# Point mutants of a minibinder against a Schistocerca fatty acid-binding protein

The target was the muscle-like fatty acid-binding protein of Schistocerca, one of a family of small intracellular lipid carriers. The site was a patch of helices, strands and loops with both charged and nonpolar side chains. The binder was a 65-residue minibinder with two helices.

Target sequence: MVKQFSEKSYELDVASMENMEAFLDASGVTDPTHRQLALSAKDTLTLTLEGDKVTDVTQLGDYKHVLTYRLAEEFTEDTAGRKRKSTVTQRGADTLVKVEKYEDGKTVTIEKTFSADKMVATLSVGNVTAKRIYKAV

Starting binder sequence: SNRMLHRAAGQQIRVLRKVLREQIDSGDKSRDMKKKKRKLRKGIRTLIKLYKTLKREVKEEERQQ

Predicted structure:
């Protein structure tokens, strides 16, 4: 039940990252700031679930990014001009699956699997898969 | 904003250097620890590059005011 992980914070283990550069290449991320952040920044993620409403907070020092959406309802995102339509669904008791459909036809899938001590994010586009592990804090 | 990201990048460099120092001080010489140290050093170098880029962009924004 993903609700049991609501309001818990998870901090990136930078050394855990696998294949992120290949993922960024395949997904079409060219902006240097976003690339360098994805490859090096030790961010903290906190998810809050109220019914089907989800608030995702990404924290990096004083910088904060907030995303709010409803499960199973498509929403639009725009990051540095890369516009996409995203849907997040719950899979089983512990997993959120986000599917991002980009204007150029690319589809990115991000699976976040939660446990008491960690959250494992698996990111895929085409046949390229990357991994990031966050530890509970 | 670029000013907040610039500050955050600096904070992150400090954080990762502390983590690397702790890993070095642990005395663990395993292959796993060597790989962790290499990834941390690469991350620090990447953050320093980002920090310098953001500093330049913040200064440019200030000149255009």
């Amino acid at each position: 039940m993903v609700k049991q992980f609501s309001e818990k914070s998870y901090e990136l283990d930078v050394a855990s990252m696998e294949n992120m550069e290949a993922f960024l290449d395949a997904s079409g991320v060219t902006d240097p700031t976003h690339r360098q952040l994805a490859l090096s920044a030790k961010d903290t993620l906190t998810l809050t679930l109220e019914g089907d409403k989800v608030t995702d907070v990404t924290q990096l020092g004083d910088y904060k990014h907030v995303l709010t959406y409803r499960l199973a309802e498509e929403f639009t995102e725009d990051t540095a001009g890369r516009k996409r339509k995203s849907t997040v669904t719950q899979r089983g008791a512990d997993t959120l699956v986000k599917v991002e459909k980009y204007e150029d036809g690319k589809t990115v899938t991000i699976e976040k699997t939660f446990s008491a001590d960690k959250m494992v994010a698996t990111l895929s586009v085409g046949n390229v898969t990357a991994k990031r592990i966050y530890k509970a804090v | 904003s670029n000013r907040m990201l610039h500050r955050a990048a600096g904070q992150q460099i400090r954080v990762l250097r502390k983590v690397l120092r702790e890993q070095i001080d642990s005395g663990d010489k395993s292959r796993d620890m060597k790989k962790k140290k290499r990834k941390l050093r690469k991350g620090i170098r990447t953050l320093i590059k980002l920090y310098k880029t953001l500093k330049r962009e913040v200064k440019e924004e200030e000149r255009q005011q």

On the target, the site comprised V14, A15, S16, E21, T33, H34, Q36 and L37 in helices; K42, L60, Y63 and K135 in strands; and D13, M17, E18, S40, A41, G61 and D62 in loops.

All structures and binding effects described here were computed, and none was measured. A script chose each mutation and applied it to the template, meaning the best binder design at that point. Each mutant was compared with that template and replaced it only if it ranked higher.

## 1. L54H

L54H, in binder helix 2, was a predicted loss for binding. Neither the starting design nor the mutant could be placed reliably on the target, so contacts did not explain the result. Histidine generally favors helices less than leucine does, which may have contributed. The starting design remained the template.

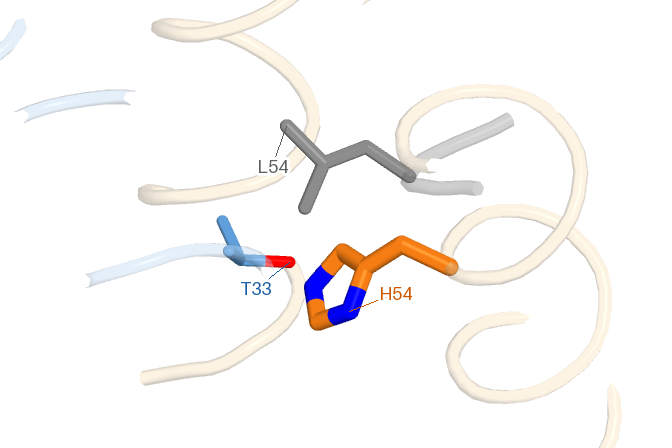
Binder mutation L54H with target T33, showing the old side chain in gray, the new one in orange and the target residue in blue. Each close-up shows one of several predicted models, with close polar atoms joined by dashes; the text goes by what most predictions agree on, which may be fewer bonds.

## 2. K49Q

With K49Q in helix 2, the mutant was predicted to match the template as a binder. The template's position on the target was uncertain, while in the mutant Q49 only grazed target Q36. Exchanging a positive charge for a neutral amide apparently mattered little at this peripheral position, and K49 was kept.

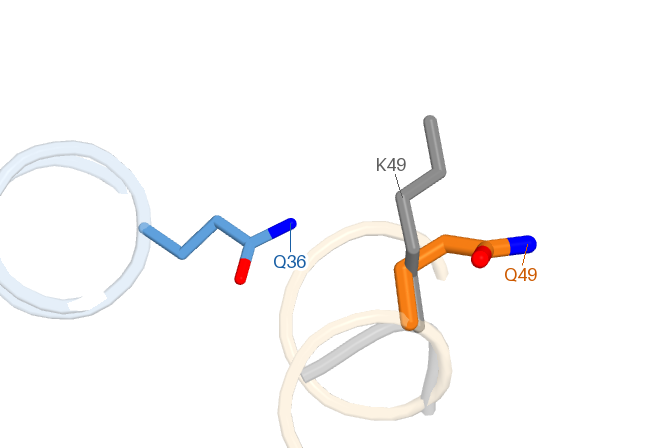
Binder mutation K49Q with target Q36.

## 3. A8I

For the A8I mutant, altered in helix 1, predicted binding improved. No dependable contacts could be assigned to A8, whereas I8 packed against target L60 and Y63. The larger, branched side chain probably covered this nonpolar patch in a way that the methyl group of alanine could not. This mutant became the template.

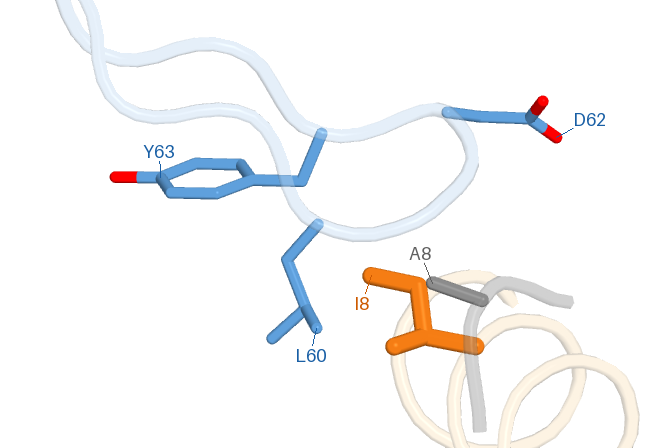
Binder mutation A8I with target L60, D62 and Y63.

## 4. I8K

The binder bearing I8K was predicted to stick to the target far worse than the template. I8 had rested on target L60 and Y63, and the mutant had no well-defined binding mode. A charged lysine was presumably a poor partner for these leucine and aromatic surfaces, because burying its amino group would strip away water. I8 was retained.

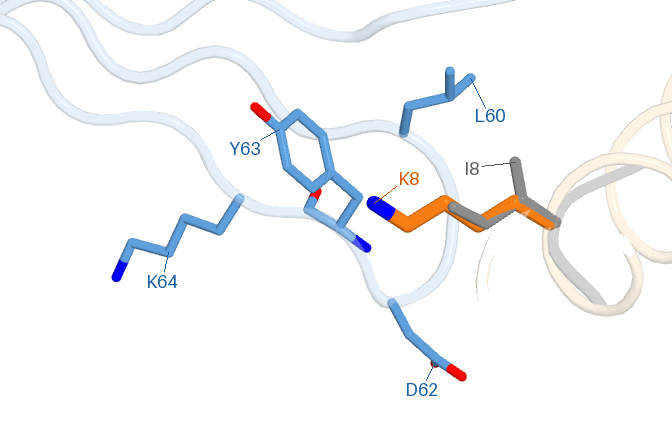
Binder mutation I8K, laid onto the template's pose, with target L60, D62, Y63 and K64.

## 5. V19R

Owing to V19R in helix 1, the modelled complex weakened. V19 had made only marginal contact with target K42, and the mutant could not be positioned with certainty. A long, positive side chain beside that lysine may have introduced repulsion or crowding. The template was unchanged.

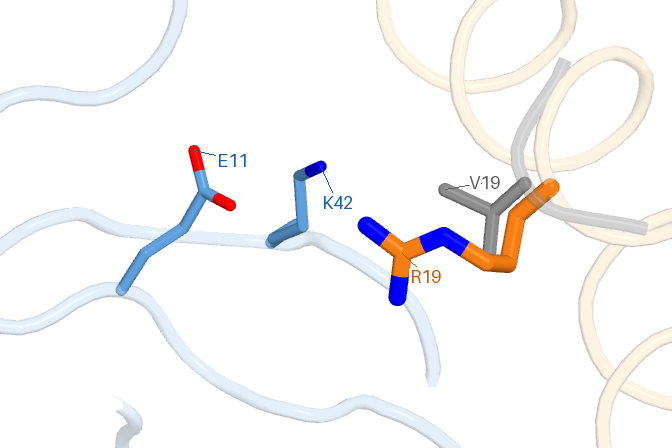
Binder mutation V19R with target E11 and K42.

## 6. L16F

L16F, in helix 1, was a computed loss for binding. L16 had packed against target V14 and K42, but no reliable arrangement emerged with phenylalanine. Both side chains are hydrophobic, so the loss suggested a problem of size or shape, with the rigid ring fitting less well than leucine. L16 was kept.

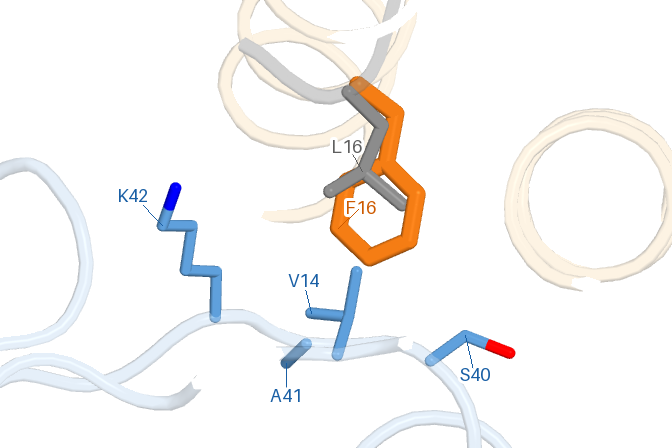
Binder mutation L16F with target V14, S40, A41 and K42.

## 7. G43T

When G43T was introduced into helix 2, the template remained the better predicted binder. G43 had lightly brushed target S40, and the mutant's placement was unresolved. Glycine may have let the helix approach the target closely, leaving little room for a branched threonine. The mutation was not carried forward.

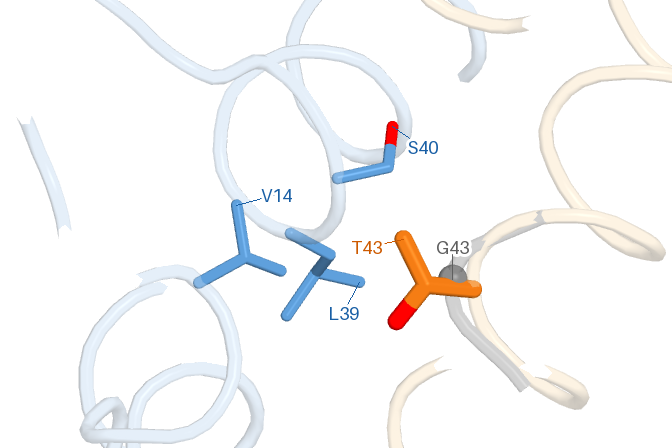
Binder mutation G43T with target V14, L39 and S40.

## 8. L16D

For the L16D mutant, predicted binding deteriorated sharply. The packing of L16 against target V14 and K42 gave way to an ill-defined complex. Aspartate could in principle have paired with the lysine, but the loss of nonpolar surface and its weaker helix preference probably outweighed any attraction. Leucine stayed in the template.

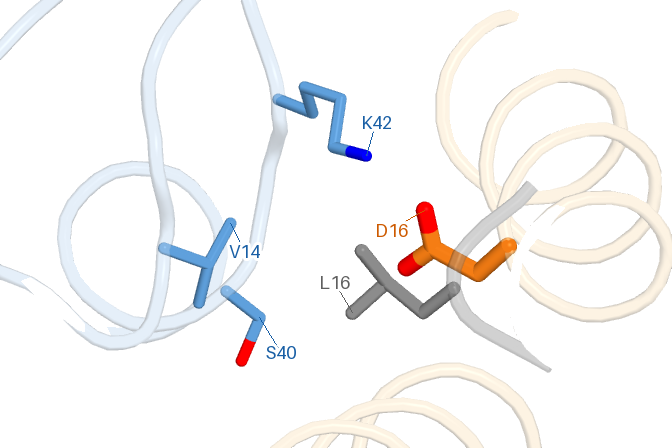
Binder mutation L16D with target V14, S40 and K42.

## 9. G43F

The binder bearing G43F was expected to hold the target less well than the template. G43 had just reached target S40, whereas the contacts of F43 could not be established. Since a small polar residue and a large aromatic one both ranked below glycine, limited space was a likelier cause than polarity. G43 was retained.

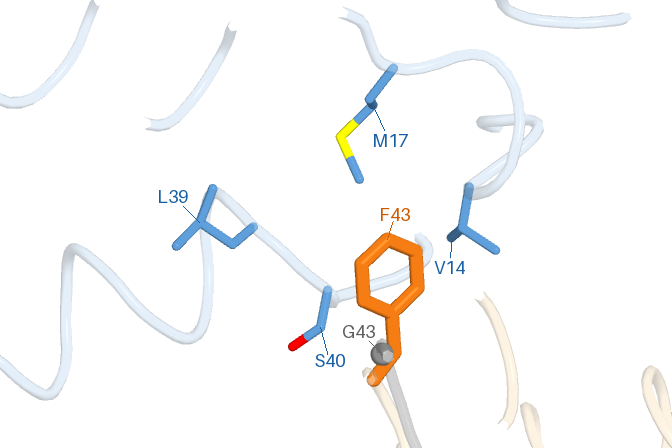
Binder mutation G43F with target V14, M17, L39 and S40.

## 10. L50Y

With L50Y in helix 2, the predicted complex weakened greatly. L50 had lain against T33, Q36 and L37 on a target helix, and the mutant yielded no trustworthy binding geometry. The tyrosine ring was plausibly too bulky for the space between the two helices. The template kept L50.

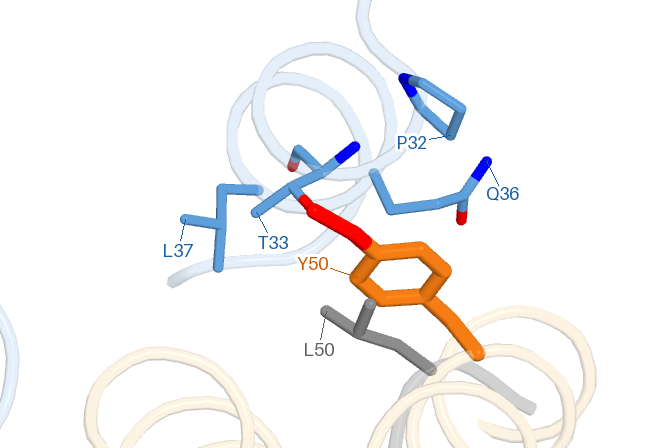
Binder mutation L50Y with target P32, T33, Q36 and L37.

## 11. K36R

K36R, in helix 2, was a large predicted gain for binding. K36 had packed against target A15; R36 preserved that contact and added a salt bridge to target D13. The charge was unchanged, so the benefit probably came from the reach and geometry of the guanidinium group, which pairs well with a carboxylate. This mutant, carrying A8I and K36R, became the template.

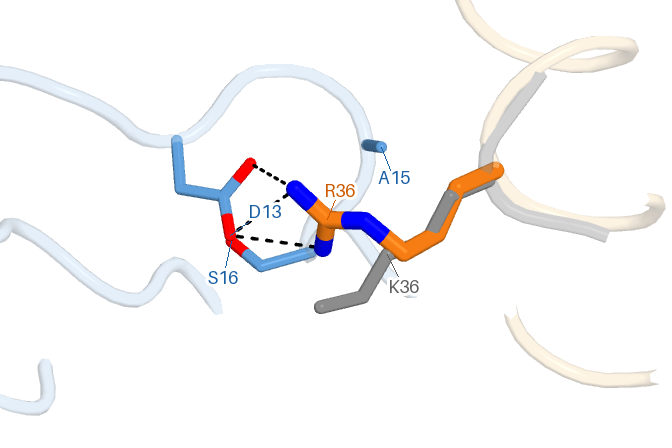
Binder mutation K36R with target D13, A15 and S16.

## 12. R7N

After R7N in helix 1, the template was still computed to be the better binder. R7 had packed against target D62 and formed a salt bridge with it, while N7 scarcely reached that residue. The shorter, neutral amide could not sustain the ion pair, which likely accounted for the loss. R7 was kept.

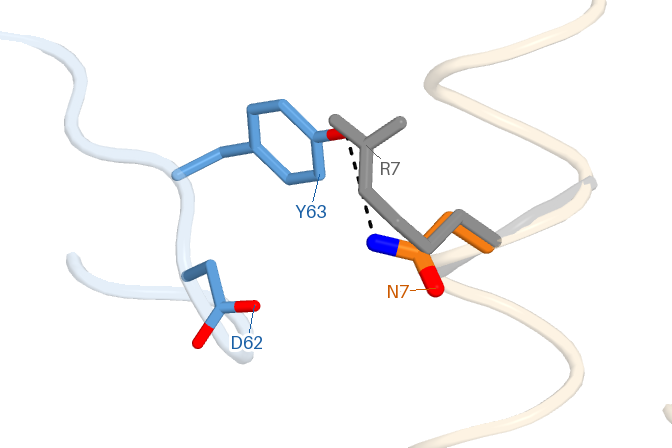
Binder mutation R7N with target D62 and Y63.

## 13. T46G

For the T46G mutant, altered in helix 2, predicted binding improved greatly. T46 had packed against target Q36 and S40, whereas G46 only skimmed Q36. Elsewhere, binder L16 gained packing against target S40, and binder Q12 and L16 lost their packing against target K42.

Glycine usually destabilizes a helix, and the contacts alone did not explain so large a gain. One possibility was that removing the threonine side chain relieved crowding and let the binder settle differently around target S40. T46G joined A8I and K36R in the template.

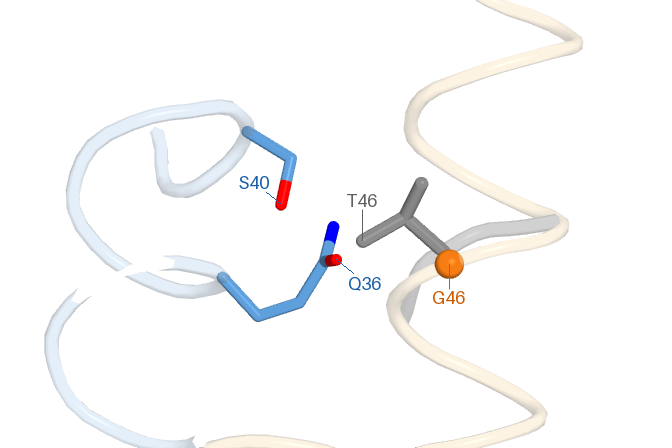
Binder mutation T46G with target Q36 and S40.

## 14. R36E

The binder bearing R36E was predicted to adhere far less well than the template. E36 still packed against target A15, but the salt bridge from R36 to target D13 was gone, and the two carboxylates probably repelled each other. R36 had also lain near the positive target K135, yet removing that like-charge pairing evidently did not compensate. R36 was retained.

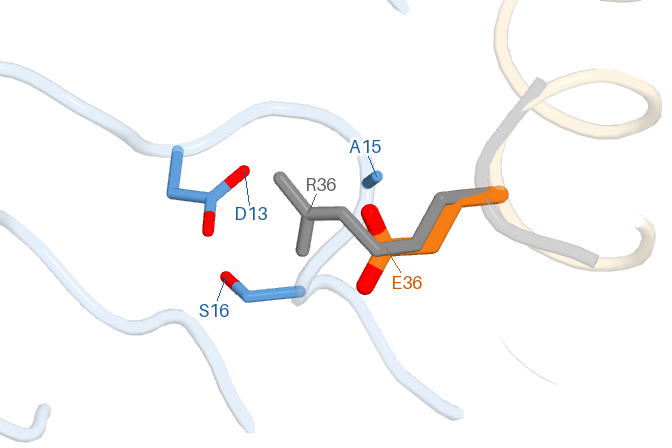
Binder mutation R36E with target D13, A15 and S16.

## 15. L50Q

L50Q was binding-neutral in the prediction. L50 had contacted target T33, Q36 and L37; Q50 packed against target P32, T33 and Q36 and hydrogen-bonded to T33. Binder L47 also gained packing against target Q36, while binder V19 lost its packing against target K42. These changes appeared to balance, suggesting that this partly polar surface accepted a flexible amide more readily than a tyrosine ring. The template kept L50.

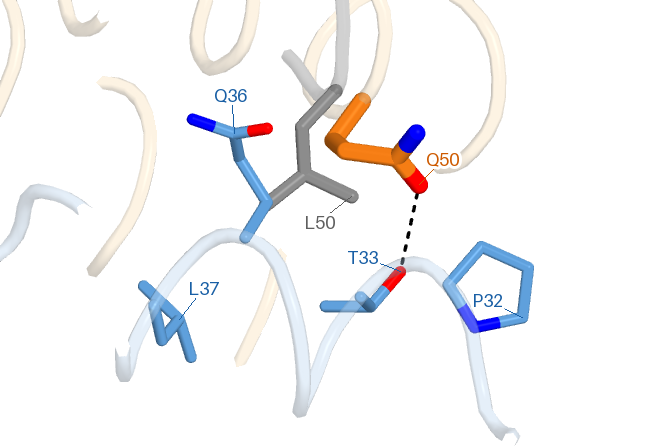
Binder mutation L50Q with target P32, T33, Q36 and L37.

## 16. L5Y

Owing to L5Y in helix 1, the modelled complex strengthened. L5 had packed against target T33 alone, whereas Y5 also reached target L37 and hydrogen-bonded to target H34. Binder V19 lost its packing against target K42. Tyrosine probably suited this mixed surface by offering a broad ring for packing and a hydroxyl group for hydrogen bonding. L5Y was added to the template.

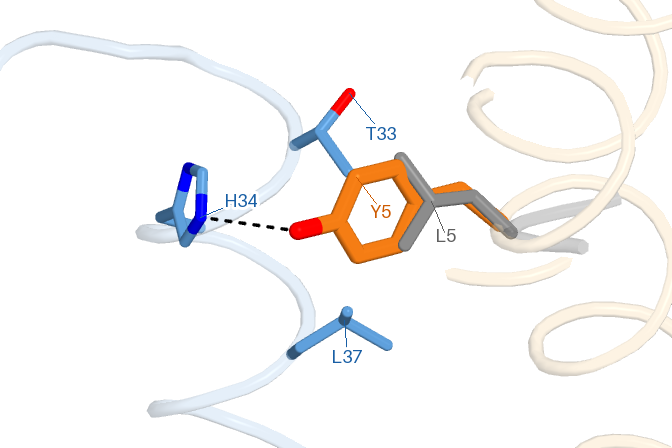
Binder mutation L5Y with target T33, H34 and L37.

## 17. R7K

With R7K in place, the mutant was predicted to equal the template as a binder. In this template R7 made only glancing contact with target D62, while K7 formed a salt bridge with D62 and packed against target Y63. The added contacts brought no evident advantage, so they did not explain the ranking. R7 stayed.

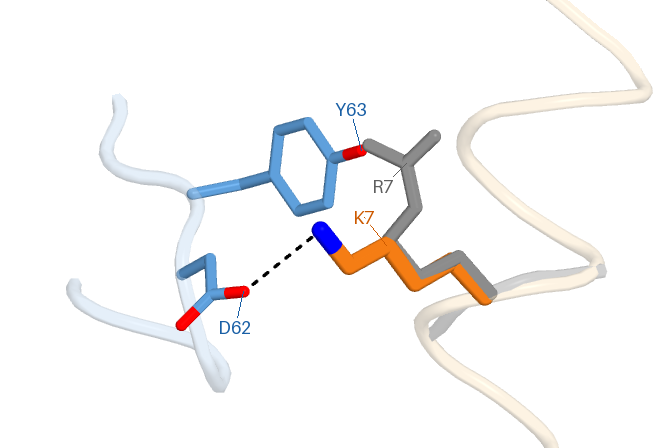
Binder mutation R7K with target D62 and Y63.

## 18. L16P

For the L16P mutant, computed binding deteriorated severely. L16 had packed against target V14 and S40, and the mutant's orientation on the target was uncertain. Proline lacks the backbone amide hydrogen needed within a helix, so it probably distorted helix 1 as well as removing the leucine contacts. The mutation was discarded.

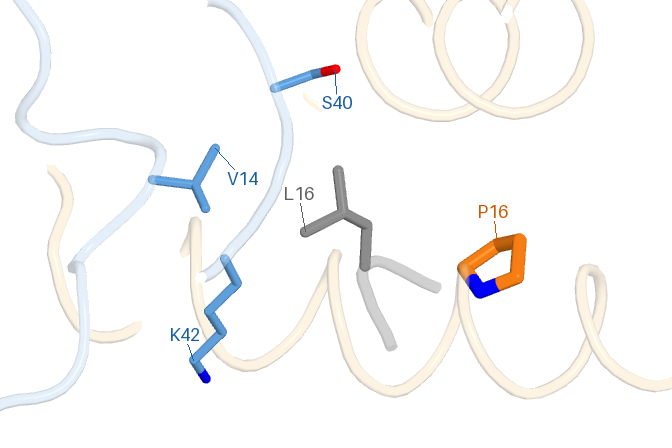
Binder mutation L16P, laid onto the template's pose, with target V14, S40 and K42.

## 19. L40K

The binder bearing L40K in helix 2 was predicted to stick far worse than the template. L40 had rested against target V14, and no dependable complex was obtained with lysine. Binder L16 contacted the same valine, so the new charge probably disrupted a small hydrophobic cluster joining both binder helices to the target. L40 was retained.

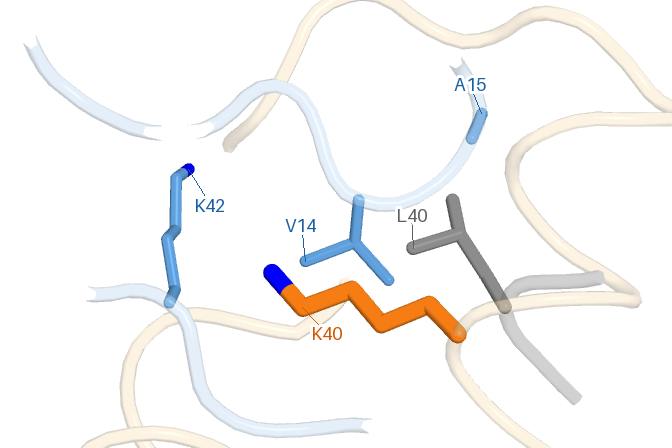
Binder mutation L40K with target V14, A15 and K42.

## Final design and interface preferences

The best design carried L5Y, A8I, K36R and T46G. It ranked far above the starting design in predicted binding, and its interface was modelled with confidence.

Final binder sequence: SNRMYHRIAGQQIRVLRKVLREQIDSGDKSRDMKKRKRKLRKGIRGLIKLYKTLKREVKEEERQQ

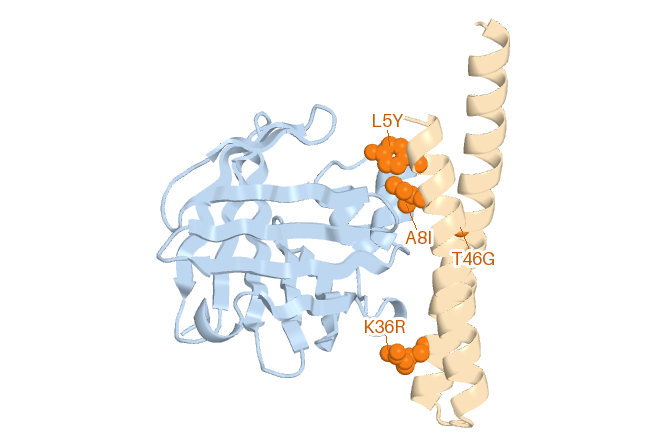
The whole final complex, with the target in pale blue, the binder in pale orange and the side chains that differ from the start as orange spheres.

On binder helix 1, the predictions favored a branched hydrophobic residue at position 8, against target L60 and Y63, and tyrosine at position 5, against target T33, H34 and L37. At position 16, beside target V14 and S40, leucine outranked aromatic, acidic and proline replacements. Position 7, near target D62, accepted either arginine or lysine, while asparagine fared worse.

On helix 2, the predictions favored arginine at position 36 to pair with target D13, and leucine at position 40 to cover target V14. Glycine was preferred at positions 43 and 46, where the helix passed target S40 and Q36. Position 50 accepted leucine or glutamine against the target helix bearing T33.

Other modelled contacts were not tested by mutation. Binder M4, V15 and L47 packed against target Y63, K42 and S40, respectively, and binder Q11 hydrogen-bonded to target D62. Binder Q12 lay against target A41 and L60 and hydrogen-bonded to the K42 backbone. Binder K39 formed a salt bridge with target E18 and hydrogen bonds to the backbone of target A15 and M17.

Overall, the predictions favored closely fitted nonpolar side chains, positive residues facing the target's acidic groups, and clearance near target S40. They disfavored the charges tried at binder positions 8, 16, 19 and 40, glutamate at 36, aromatic rings at 16, 43 and 50, threonine at 43 and 46, and proline at 16.